Researcher: The target is prefoldin subunit 5 from Triparma.

Target sequence: MGDMDLGTLSLEQLSQFKQQEENKLQTITSNYQQLKSAQARFISSRDTLSSYNPNFEGSSIMVPLTQSLYVPGLARDVKQVTVELGTGFYATKTVPEAVKFLQRKIDLVGKNADGLLQVVSMTRKNIEAIMMTMQGKMDEIREKRGAMMGSAN

Starting minibinder: MLSKKELIKIIGKVMKEAAKAKRSDENYLANLAGDEFEDFVDDILDDEDPNVDDYEFVDDPDDEDLDPAEQFFRSLYKSLYEVLKKIDQ

Co-folded model of the target and the binder:
């Protein structure tokens, strides 16, 4: 039963399957939005680090992104930054290394977001197929009822 | 005696297989976390001289609200970190 064999299912089973696919669609769409939001934060962090200039002097207002920390005095005293690799796991990297890490993260999240859009597309197609099958079964039922009423003479 | 890099490669391969086994079409967080973990392992393997002192694992006692997949990958990161520490001894 791992394959889409919709023709063997009852209308009640199809309705339940449709509801499951609709719930899945809602969840994966929310996950996609979360992915894009996270990617935007990584892009912002990368751009902030990439604009770092060792000779820059000025107000060094540092806003930690999530649990990444930027040290005041960015221009002269910052040699390394700490980045979050996973839940509770951190690495200390030089600024160039951190920019490369963030770029890989942006790319990875982007590839996962693209994959999730493919799942969204497939899920929508499944819902459409279920609806078409349900319509065909309802048409068959109406034809049988019309034939039975015609033969009730 | 296995070199540090050879041992990390073997353990990393085992842990990457565990990450792949966690994948699900229905759990996006697990899939992303698995991809992130595999990328981290590859980054360590590309490093000519990984230094465990560049890494820190922080326990957070208030992580009860973590998604089960996030908890799983947290345990993988912790295990890999402990292996890295032992290899440096």
């Amino acid at each position: 039963m791992g394959d889409m064999d919709l023709g063997t299912l009852s209308l009640e089973q199809l309705s339940q399957f449709k509801q499951q696919e609709e719930n899945k669609l809602q969840t994966i769409t929310s996950n996609y939005q979360q992915l894009k939001s996270a990617q935007a934060r990584f892009i912002s962090s990368r751009d902030t680090l990439s604009s770092y200039n060792p000779n820059f002097e000025g107000s060094s207002i540092m806003v930690p992104l999530t649990q990444s920390l930027y040290v005041p005095g960015l221009a002269r005293d910052v040699k390394q930054v700490t980045v979050e690799l996973g839940t509770g796991f951190y690495a200390t990297k030089t600024v160039p290394e951190a920019v490369k890490f963030l770029q890989r993260k942006i790319d990875l999240v982007g590839k996962n977001a693209d994959g999730l859009l493919q799942v969204v597309s497939m899920t929508r197609k499944n819902i459409e197929a279920i609806m078409m099958t349900m319509q065909g079964k309802m048409d068959e039922i109406r034809e049988k009822r019309g034939a039975m009423m015609g033969s009730a003479n | 005696m296995l070199s540090k890099k050879e041992l990390i490669k073997i353990i990393g391969k085992v842990m990457k297989e565990a990450a792949k086994a966690k994948r699900s079409d229905e759990n996006y967080l697990a899939n992303l976390a698995g991809d992130e973990f595999e990328d981290f392992v590859d980054d360590i393997l590309d490093d000519e001289d990984p230094n465990v002192d560049d890494y820190e694992f922080v326990d957070d006692p208030d992580d009860e609200d973590l998604d089960p997949a996030e908890q799983f990958f947290r345990s993988l990161y912790k295990s890999l970190y402990e292996v890295l520490k032992k290899i440096d001894q």

All structures and binding outcomes here are predictions, with no measured affinities behind them.

What does tyrosine in place of the binder's Leu32 do?

Modeller: It is predicted to improve binding and becomes the current lead. From the binder's second helix, leucine rests against the target's Leu35, Val109 and Asn112. Tyrosine keeps these and also reaches Leu108, so its larger ring probably covers this mostly hydrophobic patch better.

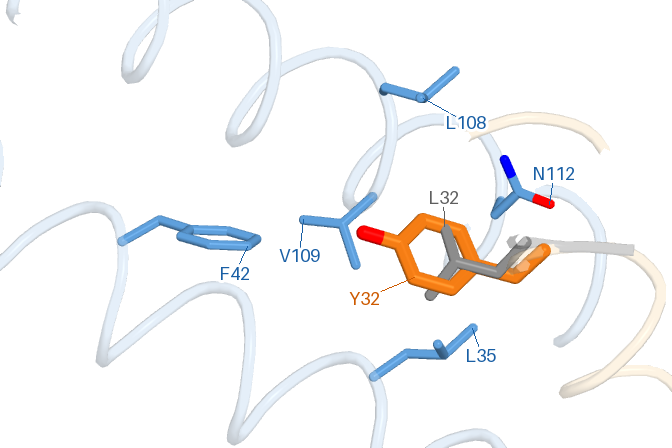
Tyrosine in place of Leu32 near target Leu35, Leu108, Val109 and Asn112, with the old side chain gray, the new orange and target residues blue. Throughout, dashed lines are the polar contacts of just the one model drawn; the description keeps to bonds found in a majority of the models.

Researcher: What about arginine in place of Glu56 and leucine in place of Phe57, on the binder's strand?

Modeller: The pair underperforms in silico. Arginine preserves the backbone hydrogen bond to target Tyr90, but leucine touches Phe89 without reaching Gly88. Binder Phe40 and Tyr55 also lose Phe89, although Lys78 gains it. Looser packing may be responsible.

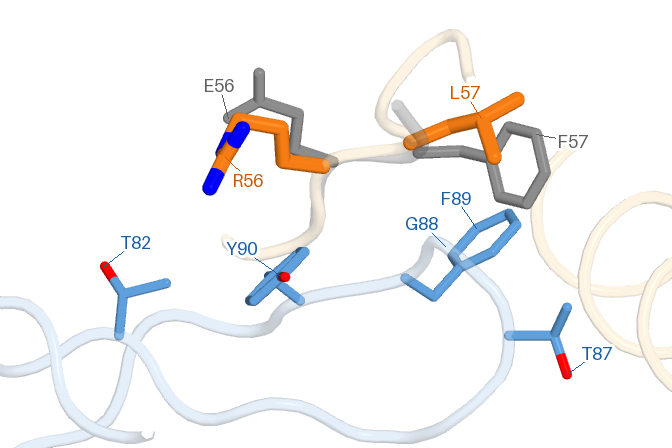
Arginine in place of Glu56 and leucine in place of Phe57, near target Gly88, Phe89 and Tyr90.

Researcher: And proline in place of Tyr28, with glutamine in place of Glu36?

Modeller: The predicted effect is negative. Tyrosine spans the target's Ile28, Leu116 and Val119, whereas proline reaches only Leu116 and may strain the helix. Neutral glutamine also gives up the salt bridge to target Lys105. Either change could matter.

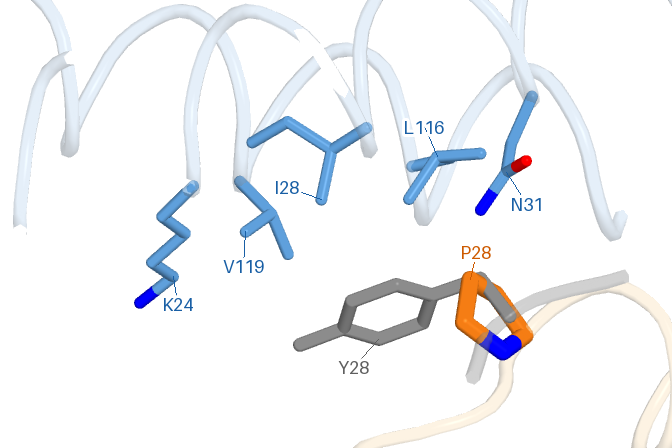
Proline in place of Tyr28, near target Ile28, Leu116 and Val119.

Researcher: How does serine in place of Phe40 fare?

Modeller: It is predicted to impair binding severely, and the binder has no reliable placement. Phenylalanine lies against the target's Leu85 and Phe89. In this lead, a small polar side chain may leave that hydrophobic surface poorly covered.

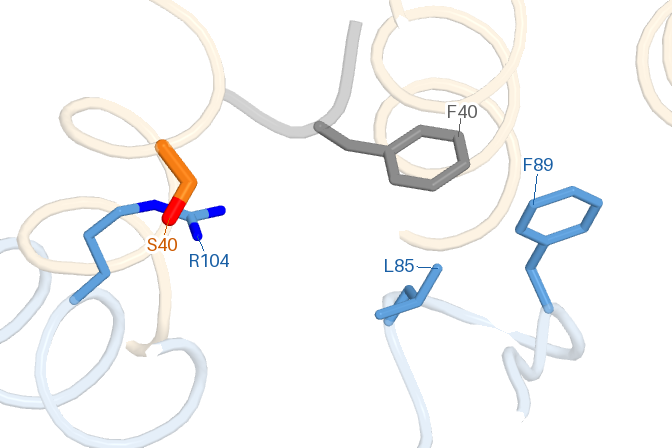
Serine in place of Phe40, overlaid on the earlier pose near target Leu85 and Phe89.

Researcher: Take leucine in place of Tyr32, tryptophan in place of Asp54 and threonine in place of Leu66.

Modeller: Together they underperform badly in silico, leaving the pose uncertain. Leucine undoes the earlier gain. In the lead's loops, Asp54 hydrogen-bonds through its backbone to target Thr92, and Leu66 only grazes Thr87. The individual effects cannot be separated.

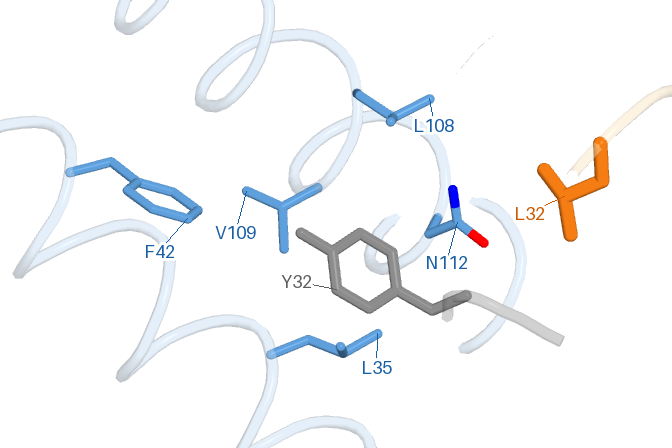
Leucine in place of Tyr32, overlaid on the earlier pose near target Leu35, Leu108 and Val109.

Researcher: What if leucine in place of Tyr32 comes with proline in place of Asp25?

Modeller: That is predicted to impair binding. Loop position 25 has no lasting target contact either way. Leucine loses the target's Leu35, and binder Tyr28 and Leu29 lose Val119 and Asn31 respectively, consistent with tyrosine seating this helix better than leucine.

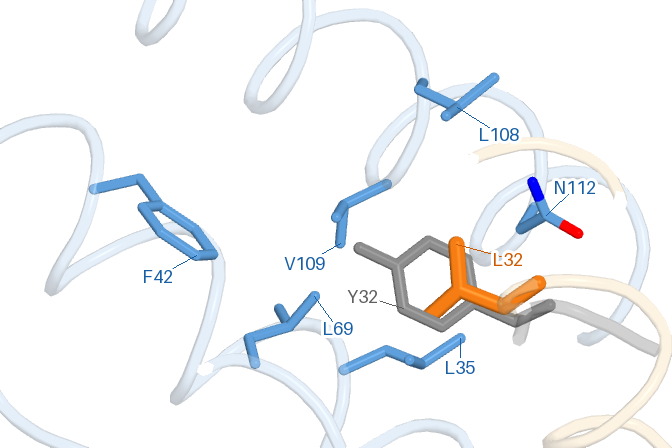
Leucine in place of Tyr32, near target Leu35, Leu108, Val109 and Asn112.

Researcher: How about alanine in place of Glu26, glycine in place of Asp43 and isoleucine in place of Leu84?

Modeller: The predicted effect is strongly negative. Position 26 makes no stable contact, and 84 loses only a glancing one with target Phe89. Glycine is the likeliest cause: it removes salt bridges to target Lys93 and Arg104 and tends to destabilize helices.

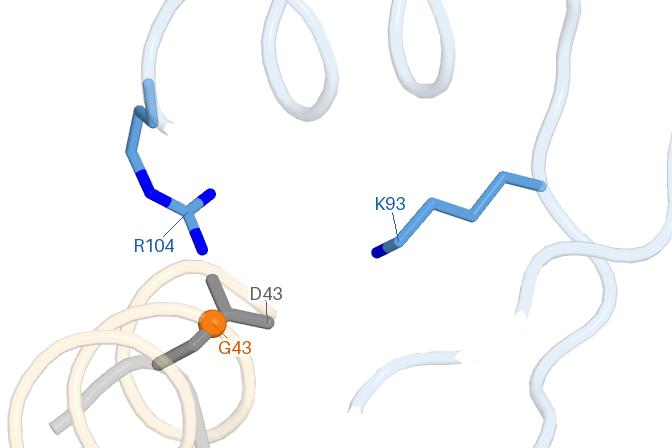
Glycine in place of Asp43, near target Lys93 and Arg104.

Researcher: Consider valine in place of Ile11, valine in place of Glu56 and isoleucine in place of Leu80.

Modeller: This combination outperforms in silico and becomes the current lead. Helical positions 11 and 80 make no persistent target contact, and Val56 keeps the backbone bond to target Tyr90. Valine's preference for strands may help, but the contacts don't explain the gain.

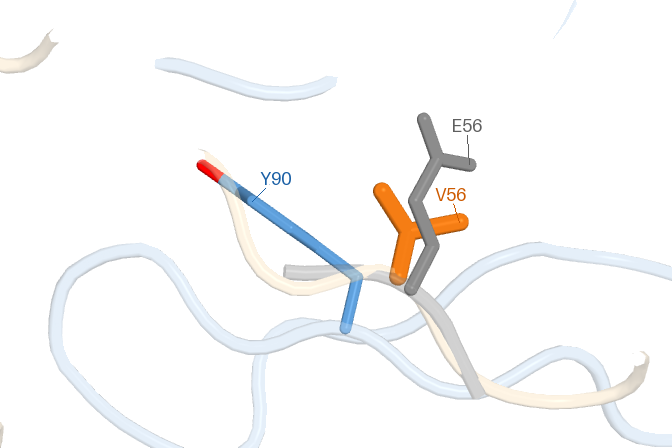
Valine in place of Glu56, beside target Tyr90.

Researcher: What happens with tryptophan in place of Tyr32, threonine in place of Asp43 and valine in place of Tyr55?

Modeller: Predicted binding falls sharply, with no dependable pose. Tryptophan may crowd the patch around target Leu108, threonine lacks the charge to pair with Lys93 and Arg104, and valine offers less surface to Leu85, Phe89 and Ala91. Any could contribute.

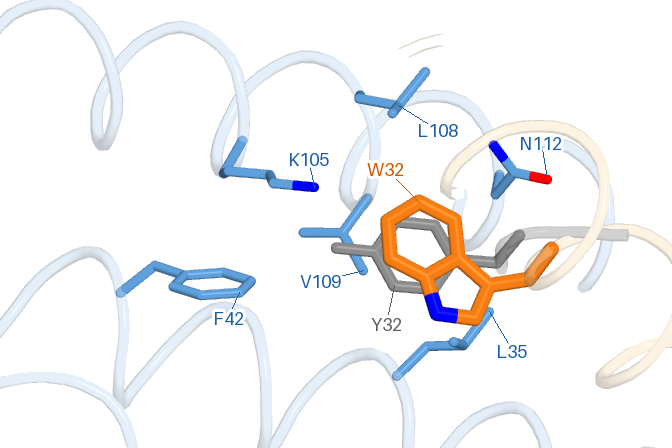
Tryptophan in place of Tyr32, overlaid on the earlier pose near target Leu35, Leu108 and Val109.

Researcher: And serine in place of Phe40, now with glutamate in place of Ser79?

Modeller: The pair is predicted to improve binding and is carried forward as the current lead. Serine trades hydrophobic packing for a hydrogen bond to the backbone of target Leu85. Binder Ile44 now meets Phe89, Val56 leans on Tyr90, and Phe57 regains Gly88. Glu79, in the fourth helix, has no steady target contact. Since serine alone underperformed in an earlier lead, its effect apparently depends on Glu79, the intervening mutations or both.

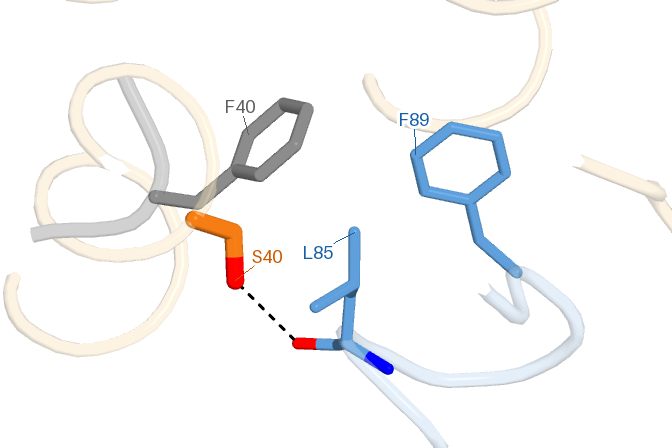
Serine in place of Phe40, near target Leu85 and Phe89.

Researcher: What about aspartate in place of Tyr32, isoleucine in place of Ser40 and glutamine in place of Asp43?

Modeller: The predicted effect is roughly neutral, so the lead stands. Aspartate loses the target's Leu108 and Val109 but hydrogen-bonds to Asn112. Isoleucine swaps serine's hydrogen bond for packing against Leu85 and Phe101. Glutamine touches Arg104 but forms no salt bridges. Gains may offset losses.

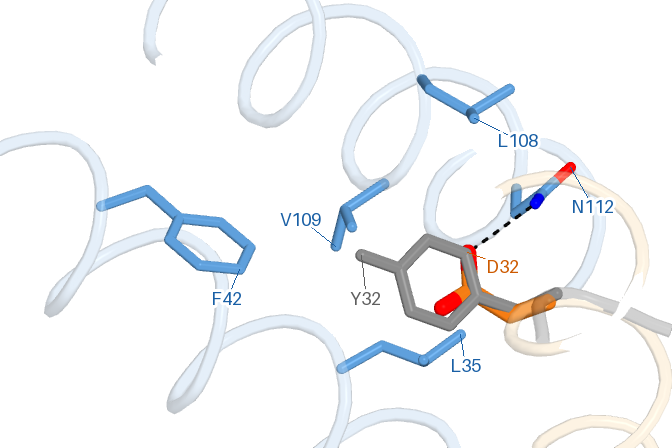
Aspartate in place of Tyr32, near target Leu35, Leu108, Val109 and Asn112.

Researcher: Take leucine in place of Ile8, valine in place of Ile44 and glutamate in place of Asn51.

Modeller: These underperform heavily in silico, and no trustworthy pose emerges. Of the original residues, only Ile44 consistently touches the target, at Phe89. Shorter valine may fall short of that ring, though the other mutations could disturb the binder's fold.

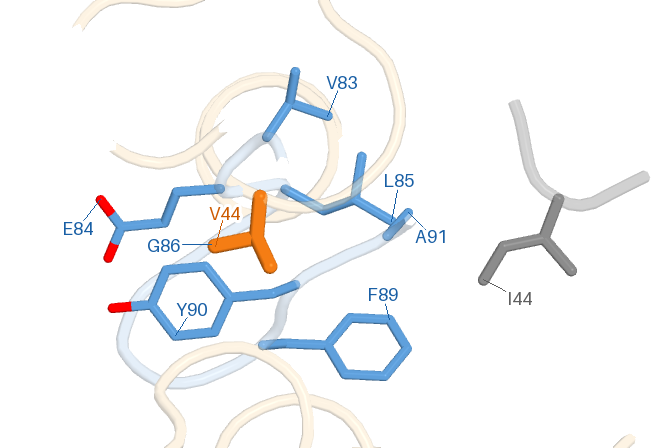
Valine in place of Ile44, overlaid on the earlier pose near target Leu85 and Phe89.

Researcher: Does lysine in place of Leu2 matter?

Modeller: Predicted binding is essentially unchanged, and the lead stays. Neither side chain engages the target from this loop at the start of the binder.

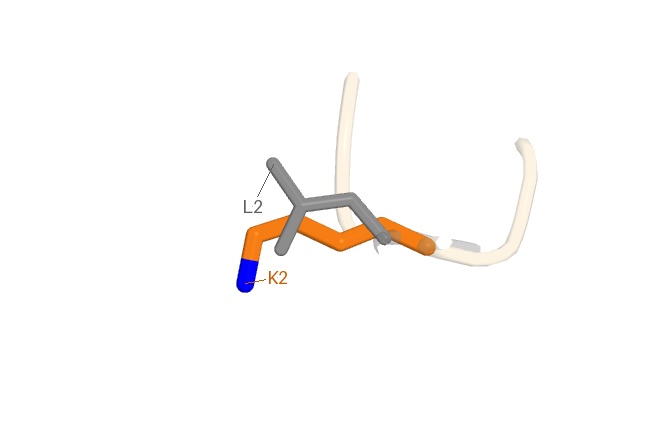
Lysine in place of Leu2, with no target residue close enough to show.

Researcher: How do valine in place of Tyr32 and tyrosine in place of Glu36 fare?

Modeller: They perform about level with the lead in silico and are not kept. Valine loses the target's Leu108 and Val109. Tyr36 gives up the salt bridge but lies against Phe42, Lys105 and Leu108, with a backbone hydrogen bond to Lys105. The new ring may compensate for the old.

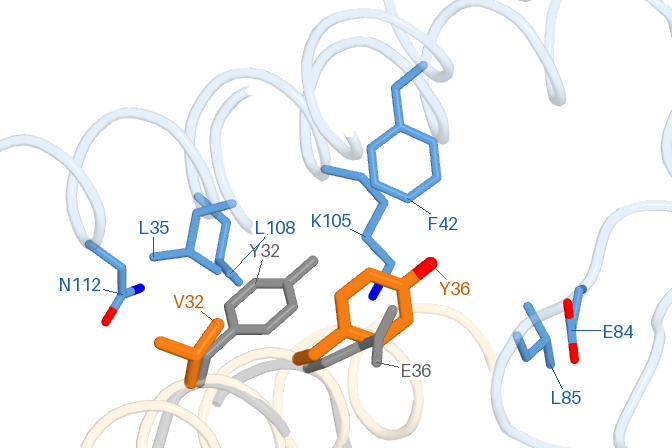
Valine in place of Tyr32 and tyrosine in place of Glu36, near target Leu35, Phe42, Lys105 and Leu108.

Researcher: And lysine in place of Asp35, with glycine in place of Glu36?

Modeller: They are predicted to impair binding greatly. Lysine retains aspartate's contact with target Leu108 and hydrogen bond to Asn112, but adds positive charge near a basic surface. Glycine loses the Lys105 salt bridge with little packing in return, and may loosen the helix.

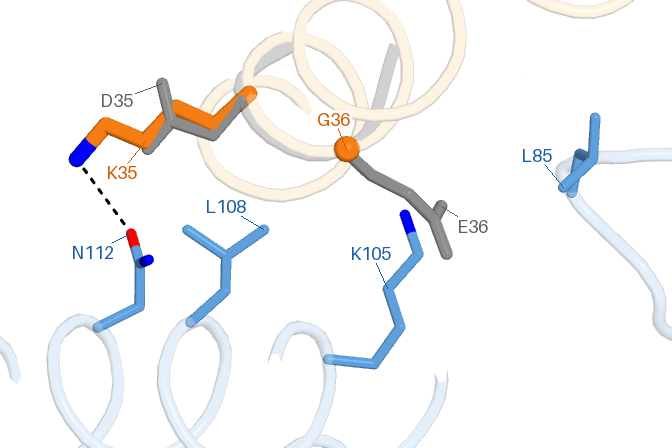
Lysine in place of Asp35 and glycine in place of Glu36, near target Lys105, Leu108 and Asn112.

Researcher: What of leucine in place of Tyr32, aspartate in place of Glu38 and arginine in place of Val56?

Modeller: The predicted effect is sharply negative, with no settled pose. Glu38 has no regular target contact, but Tyr32 covers the patch around Leu108 and Val56 rests on Tyr90. Both their replacements appeared in earlier underperforming variants, making them plausible causes.

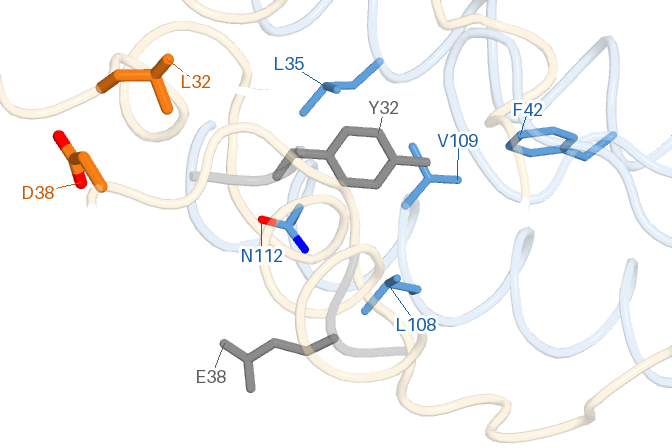
Leucine in place of Tyr32 and aspartate in place of Glu38, overlaid on the earlier pose near target Leu35 and Leu108.

Researcher: How about glutamate in place of Pro61 and isoleucine in place of Phe73?

Modeller: Predicted binding hardly moves, so the lead remains. Neither helical position holds a target contact before or after. Binder Tyr77 loses its packing and hydrogen bond with target Leu85, apparently at little cost.

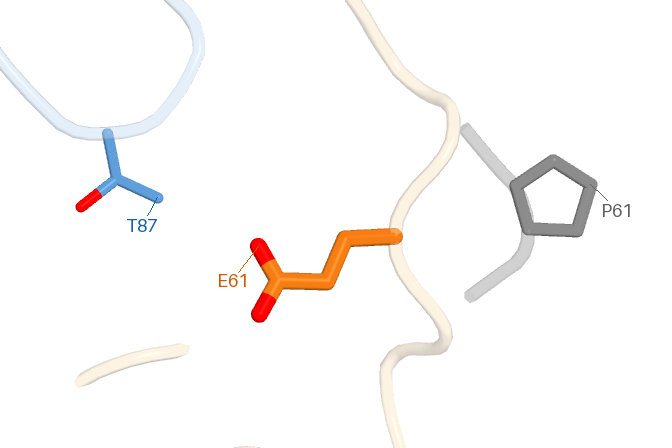
Glutamate in place of Pro61 near target Thr87, with the old binder overlaid on the new pose.

Researcher: And proline in place of Tyr28, valine in place of Ile44 and tyrosine in place of Phe57?

Modeller: The variant underperforms severely in silico and cannot be placed reliably. Proline removes the ring covering target Ile28, Leu116 and Val119. Valine shortens a side chain touching Phe89, and tyrosine adds a hydroxyl near Gly88 and Phe89. Their separate contributions are unknown.

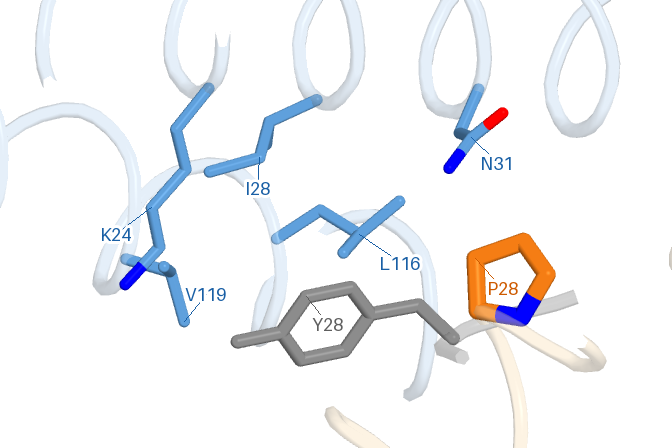
Proline in place of Tyr28, near target Ile28, Leu116 and Val119.

Researcher: Which design is best overall?

Modeller: The current lead, carrying Val11, Tyr32, Ser40, Val56, Glu79 and Ile80. It far outperforms the starting design in silico, with a confidently predicted interface.

Final sequence: MLSKKELIKIVGKVMKEAAKAKRSDENYLANYAGDEFEDSVDDILDDEDPNVDDYVFVDDPDDEDLDPAEQFFRSLYKEIYEVLKKIDQ

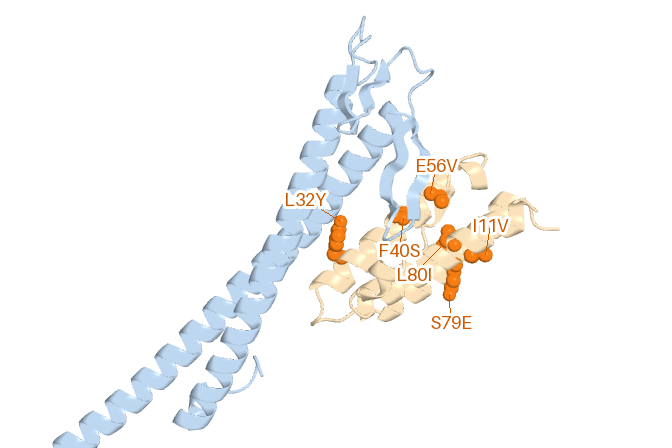
The final complex, with the target pale blue, the binder pale orange and side chains differing from the start as orange spheres.

Researcher: What does this target want from a binder?

Modeller: The predictions favor a helix with hydrophobic bulk toward one end and acidic residues further along. Binder Tyr28 covers target Ile28, Leu116 and Val119, while Tyr32 covers Leu35, Leu108 and Val109. Binder Asp35 hydrogen-bonds to Asn112, and Glu36, Asp39 and Asp43 pair with the target's Lys105, Arg104 and Lys93. Smaller residues at 32, or neutral ones at 36 or 43, hold level only alongside new contacts.

They also favor backbone pairing of binder residues 54 to 58 with target Gly88, Tyr90 and Thr92, with valine at 56. Hydrophobic binder residues Ile44, Tyr55, Phe57, Tyr77, Ile80 and Tyr81 surround target Phe89. Serine at 40 suits the final design, but not every background.

Prefer tyrosine to leucine at 32. Be wary of proline at 28, glycine at 36 or 43, valine at 44 and arginine at 56, though the evidence against each comes only from combined mutations.